# Mutational analysis of a minibinder against a MafI family immunity protein

The target is a MafI family immunity protein from Propionibacteriales.

Target sequence: MDLTSYEEIAGQLHGLLIRLDDRLPGKDITLIAEFIDANELGLALEQMADVLSEDEQPLAPDERADMLALVERMQMGNRVAGALRYCPPK

Starting minibinder: MPFYGNDAFVLLVEGNNNIPFTLDNLADAKEIVAERIASLEAKVEELGGGEEAEALKEETHEAIVLYLWERKQELHKERKQRKEEERRRQQ

Folding the sequences together gives this model.
């Protein structure tokens, strides 16, 4: 993955953190941001999905779609999609 | 690559201080790893570039990822314990 792709995905993940701020604990927001800053973009998205799933937080259709598009772009398999099934609609 | 478990975490800590590993020292071990990361980052900045600096950047990245992975495991464990307590109280 080239540098431009990393920067674009990191920006999208930061945008999701802002959009999901009311549904993620502060310690998890900090951890996800630190994964992003370390260029561990897959681990960042996995942490985001795991926390939302464990707390069964609601997701709007566009939030769910944006997370799943990142899964596709990073070729991450089914873990995140599986986790997001536990998130009700918003 | 992140290492999973206390053995990898202790190997990282030994580079800074030789702390015996027990469950009681886990909080201190994480603080020592944070100090180790700061020291590595300062050394990379001092070197400015070159082969030694690039090798040290890789070491620093590994230390950061291990530290973050351990924090991830702790938060996950806390969430599971909280949910189990909630389930038990709803009997």
């Amino acid at each position: 993955m080239d540098l431009t792709s990393y920067e674009e995905i990191a920006g999208q993940l930061h945008g999701l953190l802002i959009r999901l701020d009311d549904r993620l604990p502060g310690k998890d927001i900090t951890l996800i941001a630190e994964f992003i800053d370390a260029n561990e973009l897959g681990l960042a998205l996995e942490q985001m999905a795991d926390v939302l799933s464990e707390d069964e937080q609601p997701l709007a259709p566009d939030e769910r779609a944006d997370m799943l598009a990142l899964v596709e772009r990073m070729q991450m398999g089914n873990r995140v999609a599986g986790a997001l099934r536990y998130c009700p609609p918003k | 690559m992140p290492f999973y478990g206390n053995d990898a975490f202790v190997l990282l800590v030994e580079g800074n201080n030789n702390i015996p590993f027990t469950l009681d020292n886990l909080a201190d071990a994480k603080e020592i790893v944070a100090e180790r990361i700061a020291s590595l980052e300062a050394k990379v900045e001092e070197l400015g570039g070159g082969e030694e600096a690039e090798a040290l950047k890789e070491e620093t990245h590994e230390a950061i990822v291990l530290y973050l992975w351990e924090r991830k495991q702790e938060l996950h464990k806390e969430r599971k314990q909280r949910k189990e307590e909630e389930r038990r109280r709803q009997q």

All structures and binding effects described here are computed predictions, which may be credible but have not been measured.

## 1. R71Q, K72H and R79M

Relative to the starting design, the first reference, the combination of R71Q, K72H and R79M is predicted to be strongly deleterious. All three sites lie in the binder's second helix. In the reference, R71 forms a salt bridge with target E34, K72 with target D50, and R79 with target D28 and E54. The replacements are largely uncharged, and the variant cannot be placed reliably on the target. This acidic surface probably needs some positive charge opposite it.

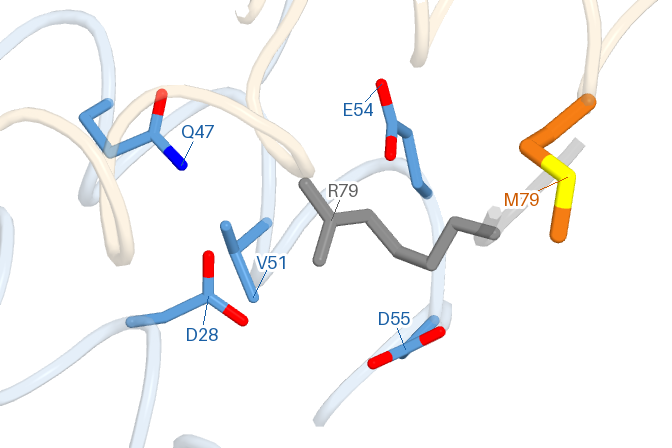
R79M, overlaid on the reference pose, is shown near target D28, V51 and E54, with the old side chain gray, the new one orange and target residues blue. The close-ups each come from a single predicted structure, whose polar contacts are dashed; only those that persist from model to model count as bonds in the text.

## 2. L12F, W69K and K72R

Together, L12F, W69K and K72R are predicted to be beneficial. Loop position 12 stays clear of the interface. In the second helix, W69 rests against target L43, whereas K69 only grazes F35 and L43. R72 gives up the lysine's contacts with target F35 and D50, along with its proximity to the positive target R79, and lies against L31 and Q47 instead. Binder R71 also loses contact with target L31. Arginine may fit this site better, but its contribution is not isolated. The variant becomes the reference.

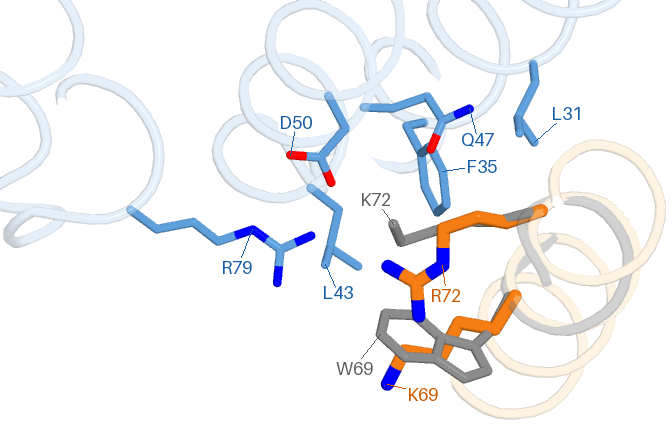
K72R and W69K are shown with target L31, F35, L43, Q47, D50 and R79.

## 3. L75A, E78L and R82N

A strongly deleterious effect is predicted for L75A, E78L and R82N. In the reference, L75 covers target K27, D28 and L31, E78 pairs with K27, and R82 brushes D55. None of the replacements keeps a lasting contact. Elsewhere, binder R71 returns to target L31, R72 leaves it and pairs with E46, and K83 loses its salt bridge to D55. Alanine is probably too short to fill the leucine's place, and leucine at 78 offers no charge to target K27.

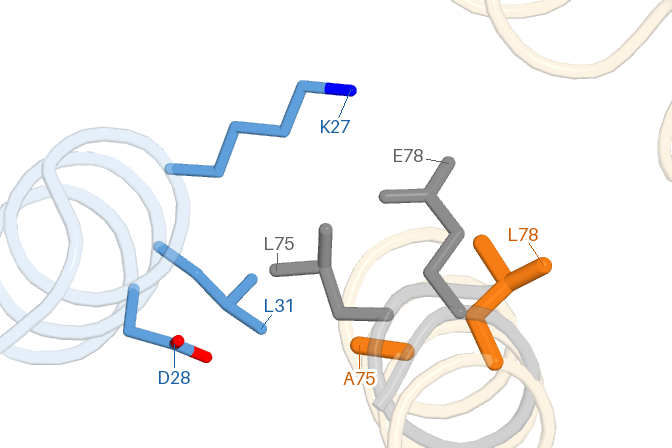
L75A and E78L are shown opposite target K27, D28 and L31.

## 4. V65T, L68P and E78Y

The variant carrying V65T, L68P and E78Y is predicted to be strongly deleterious. Binder V65 normally leans on E40 in a target loop, while L68 sits against target L31, E34 and F35. No dependable complex is obtained after mutation. Proline is a likely cause, since it removes the leucine's nonpolar bulk and interrupts helical hydrogen bonding, although tyrosine at 78 also forfeits the charge pair with target K27.

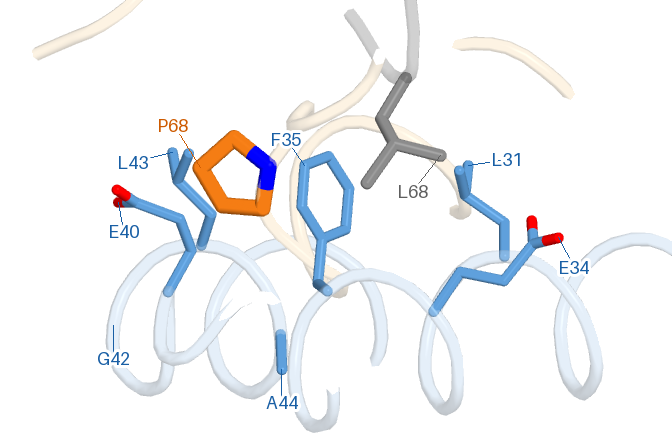
L68P is superimposed on the reference pose beside target L31, E34 and F35.

## 5. V65F, H76K and K83N

Combining V65F, H76K and K83N is predicted to be highly deleterious. In the reference, H76 lightly contacts target E54, and K83 both donates a hydrogen bond to the E54 backbone and pairs with D55. The variant's placement is uncertain, so its contacts cannot be read. Phenylalanine may be too bulky beside target E40, and asparagine lacks the reach and charge of lysine.

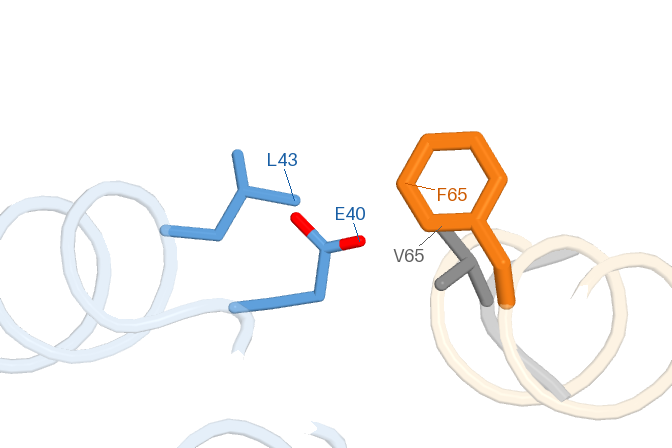
V65F is shown near target E40 and L43.

## 6. L68R and K80L

L68R with K80L is predicted to be strongly deleterious. Binder K80 makes only glancing contact with target E54, so L68 has much more to lose. Arginine might seem a good partner for target E34, but it would also bring a charge against the nonpolar L31 and F35. That mismatch could explain why no reliable binding mode emerges.

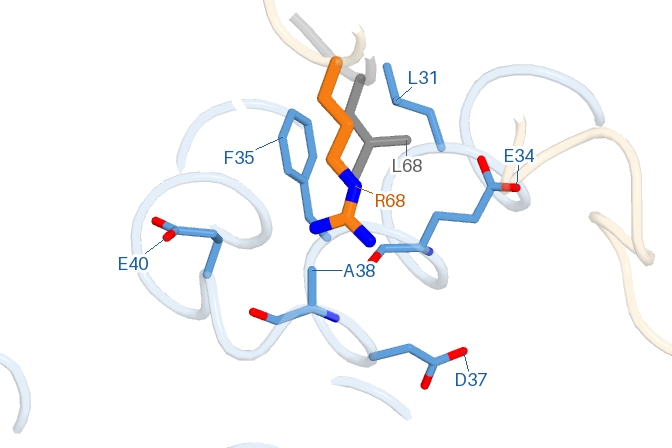
L68R, laid over the reference pose, is shown among target L31, E34, F35 and A38.

## 7. L68Y, E78Q and K80R

The prediction for L68Y, E78Q and K80R is strongly deleterious, and the binder's position is unresolved. K80R conserves the charge near target E54, while E78Q removes the charge facing target K27. Tyrosine at 68 retains nonpolar surface but is larger and more rigid than leucine. Taken with the proline and arginine variants, this suggests that shape matters against target L31 and F35, though none of these mutations is tested alone.

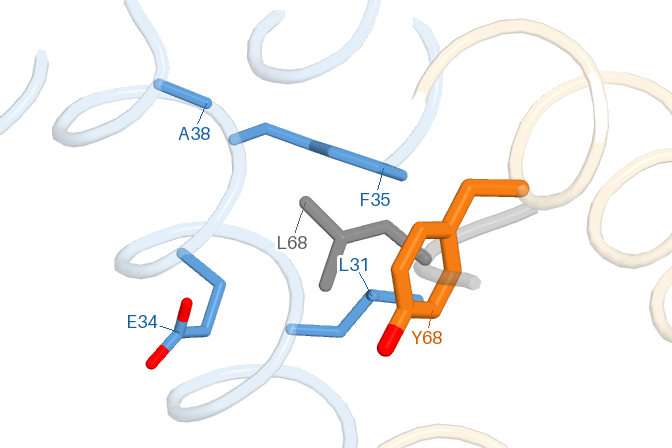
L68Y is shown with target L31, E34, F35 and A38.

## 8. V65I, R71L and K80E

As a set, V65I, R71L and K80E are predicted to be deleterious. I65 preserves the valine's contact with target E40, and L71 exchanges a salt bridge with target E34 for packing against L31. E80 places a negative charge near target E54, and binder K83 loses its pairing with D55. Repulsion at position 80 is a plausible contributor.

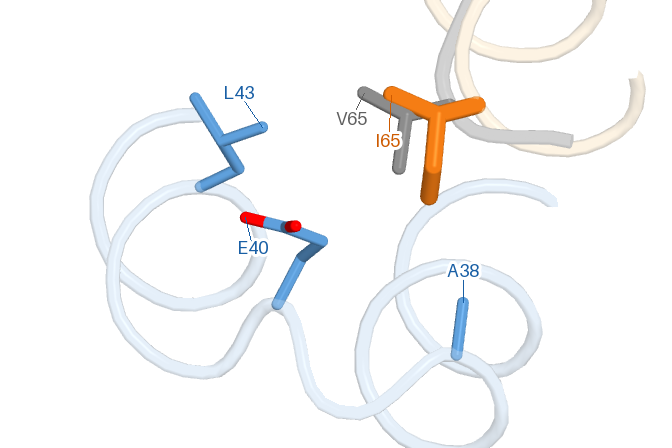
V65I is shown beside target A38, E40 and L43.

## 9. E78I, R79S and R82K

E78I, R79S and R82K are jointly predicted to be strongly deleterious. In the reference, E78 and R79 complement the adjacent, oppositely charged target residues K27 and D28, and binder R79 also engages V51 and E54. Isoleucine and serine can form none of these salt bridges, which may be why the variant has no well-defined pose. R82K is a conservative change at a marginal contact with target D55.

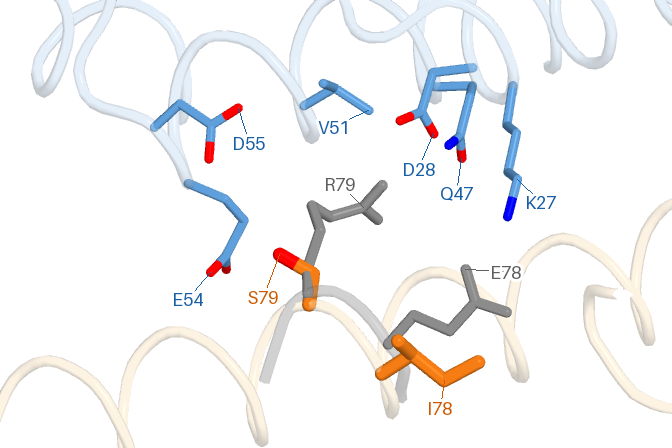
R79S and E78I are shown with target K27, D28, V51 and E54.

## 10. A27S and Y67N

The pair A27S and Y67N is predicted to be neutral. Binder position 27 lies in the first helix and position 67 in the second, and neither engages the target before or after mutation. Polar replacements appear to be tolerated here, but the reference is retained without them.

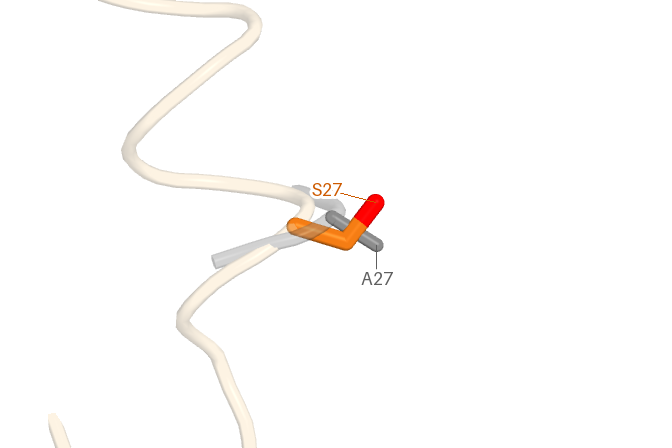
A27S is shown with the reference binder overlaid on the variant's pose and no target residue close enough to draw.

## 11. E78V and K83E

A large deleterious effect is predicted when E78V accompanies K83E. V78 loses the interaction with target K27. E83 replaces the lysine's bonds to the target's E54 backbone and D55 with a negative charge close to both acids. Binder R71 regains contact with target L31, which apparently cannot offset a lost salt bridge at one site and likely repulsion at the other.

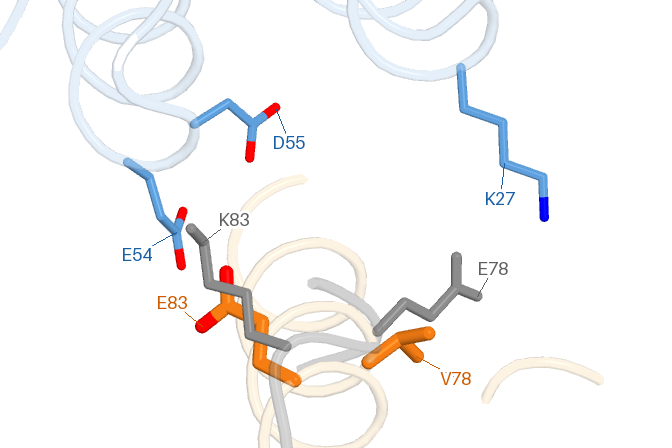
K83E and E78V are shown with target K27, E54 and D55.

## 12. L75K and R79A

Introducing L75K and R79A is predicted to be severely deleterious, and leaves the arrangement of the complex in doubt. Lysine at 75 could in principle pair with target D28, but it would also approach K27 and cover L31 less well than leucine. Alanine at 79 cannot bridge target D28 and E54. The binder probably suffers from losing nonpolar packing and charge pairing on successive helical turns.

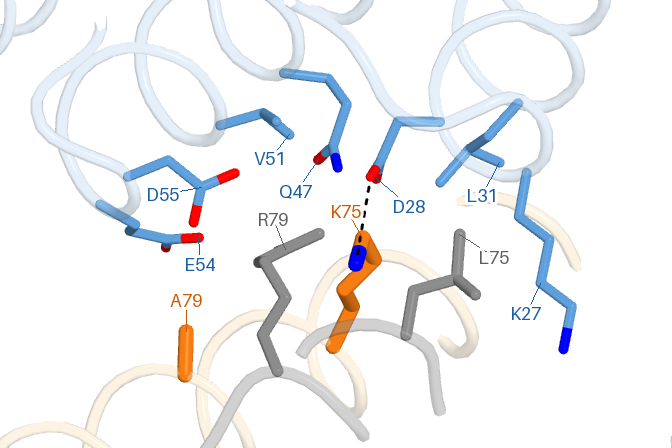
L75K and R79A are shown facing target K27, D28, L31, V51 and E54.

## 13. R71L, H76R and R82H

R71L, H76R and R82H make up a variant predicted to be strongly deleterious. L71 gives up the salt bridge to target E34 and only skims L31, while H82 loses the faint contact with D55. R76 trades a light touch on target E54 for a salt bridge with D50, and binder R72 gains bonds to Q47 and D50. R76 also lies near target R79, so crowding of positive charges may carry a cost, but the contacts do not readily explain so large a decline.

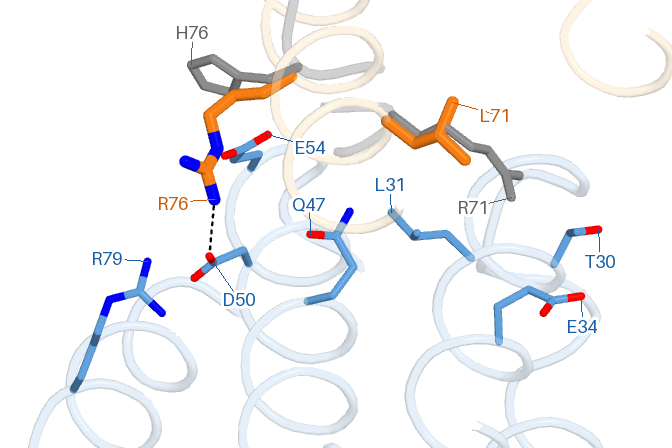
H76R and R71L are shown with target L31, E34, D50, E54 and R79.

## 14. R71T, Q73E and E86R

The combined effect of R71T, Q73E and E86R is predicted to be beneficial. T71 lies against target L31 in place of the arginine's salt bridge to E34, and binder K83 no longer pairs with target D55. Both bridges therefore seem dispensable. Positions 73 and 86 make no persistent target contact in either design. Threonine's compact side chain may suit the site, but leucine also reaches L31 in a deleterious variant, so that contact alone does not explain the gain. This variant is adopted as the reference.

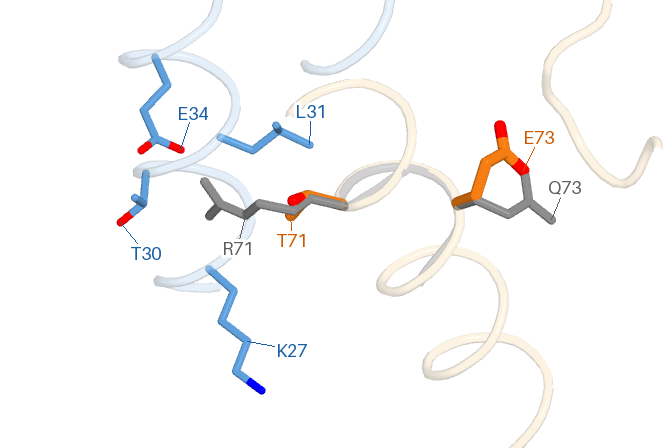
R71T and Q73E are shown with target K27, T30, L31 and E34.

## 15. R72E, R79K and K83Y

Against the new reference, R72E, R79K and K83Y are predicted to be strongly deleterious, with no trustworthy placement of the binder. R72E reverses the charge of a residue lying against target L31 on a largely acidic face. K79 stays positive but lacks the broad guanidinium group that spans target D28 and E54, and Y83 replaces the lysine bonded to the E54 backbone. Any of these could contribute.

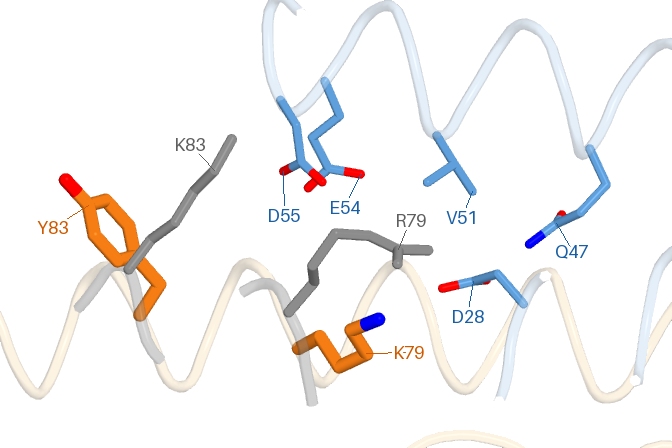
R79K and K83Y are superimposed on the reference pose near target D28, E54 and D55.

## 16. K77M and Q90R

K77M and Q90R are together predicted to be beneficial. Both lie in the binder's second helix, and neither position holds a contact with the target before or after mutation. The interface thus offers no explanation, although an indirect effect on the helix is possible. Both mutations are carried into the reference.

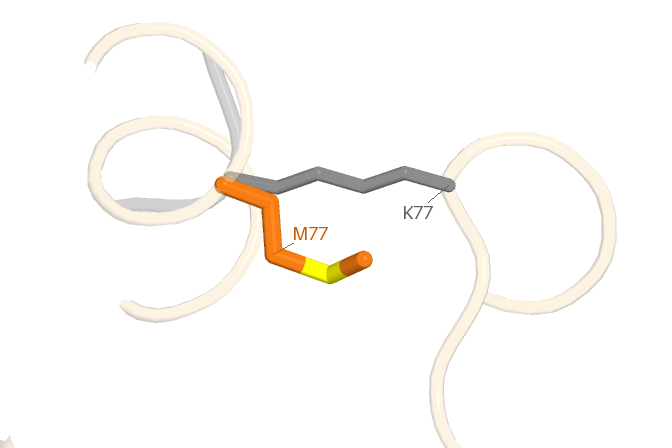
K77M is shown with no target residue near enough to be drawn.

## 17. E78M, R79A and K83R

A deleterious effect is predicted for E78M, R79A and K83R. M78 and A79 keep only slight contact with target K27 and E54, respectively, losing the salt bridges to K27, D28 and E54. The binder shifts, R83 forms a salt bridge with target E54 in place of the backbone hydrogen bond, and L75 gains contact with target L31. These gains may partly compensate, and the binder can evidently still dock without its R79, but the reference is unchanged.

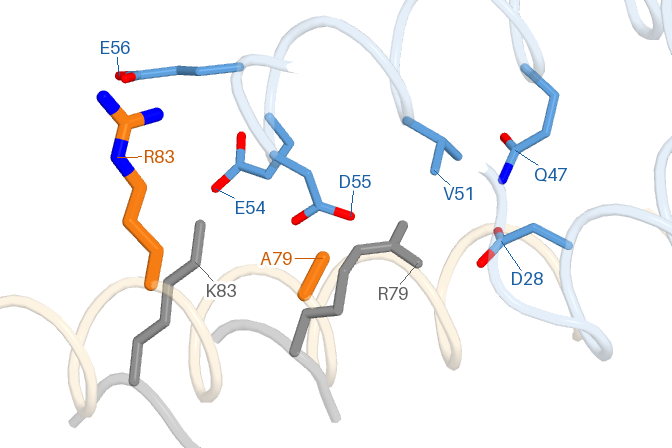
R79A and K83R are shown with target D28, V51, E54 and D55.

## The resulting design and the target's preferences

The best design is variant 16, which carries L12F, W69K, R71T, K72R, Q73E, K77M, E86R and Q90R. It is predicted to be a large improvement on the starting design, and its interface is modelled with confidence.

Final minibinder: MPFYGNDAFVLFVEGNNNIPFTLDNLADAKEIVAERIASLEAKVEELGGGEEAEALKEETHEAIVLYLKETREELHMERKQRKEERRRRRQ

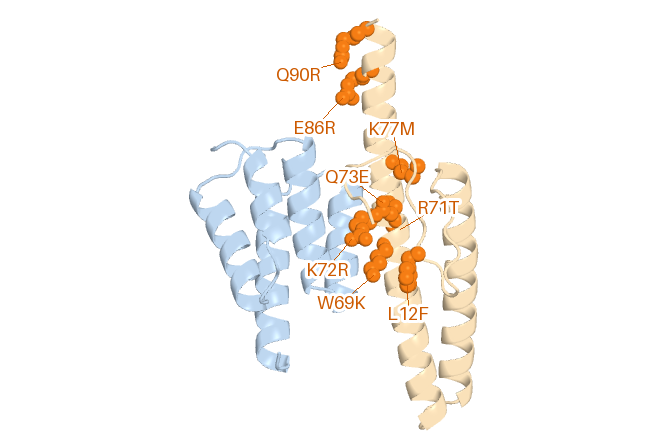
The final complex is shown with the target in pale blue, the binder in pale orange and side chains that differ from the start as orange spheres.

The predictions favor a binder that presents one helix with a nonpolar center and matched charges beside it. Because mutations are always made in groups, the preference at each position is an inference. At one end, binder H61 contacts target A38 and hydrogen-bonds to E40, and the compact V65 also rests on E40. In the center, leucine is favored at 68, against target L31, E34 and F35, and at 75, against K27 and D28. T71 and R72 add contact with target L31, and R72 also reaches Q47.

Farther along, the predictions favor glutamate at 78 for target K27 and arginine at 79 for target D28 and E54. H76 and K83 supply hydrogen bonds to E54, the latter to its backbone. Salt bridges to target E34 and D55 appear optional, as does a large aromatic residue at 69.

The changes to avoid, on these predictions, are proline, charge or aromatic bulk at 68, a small or charged residue at 75, loss of the charges at 78 and 79, and acidic residues at 80 or 83, where they face the target's own acids.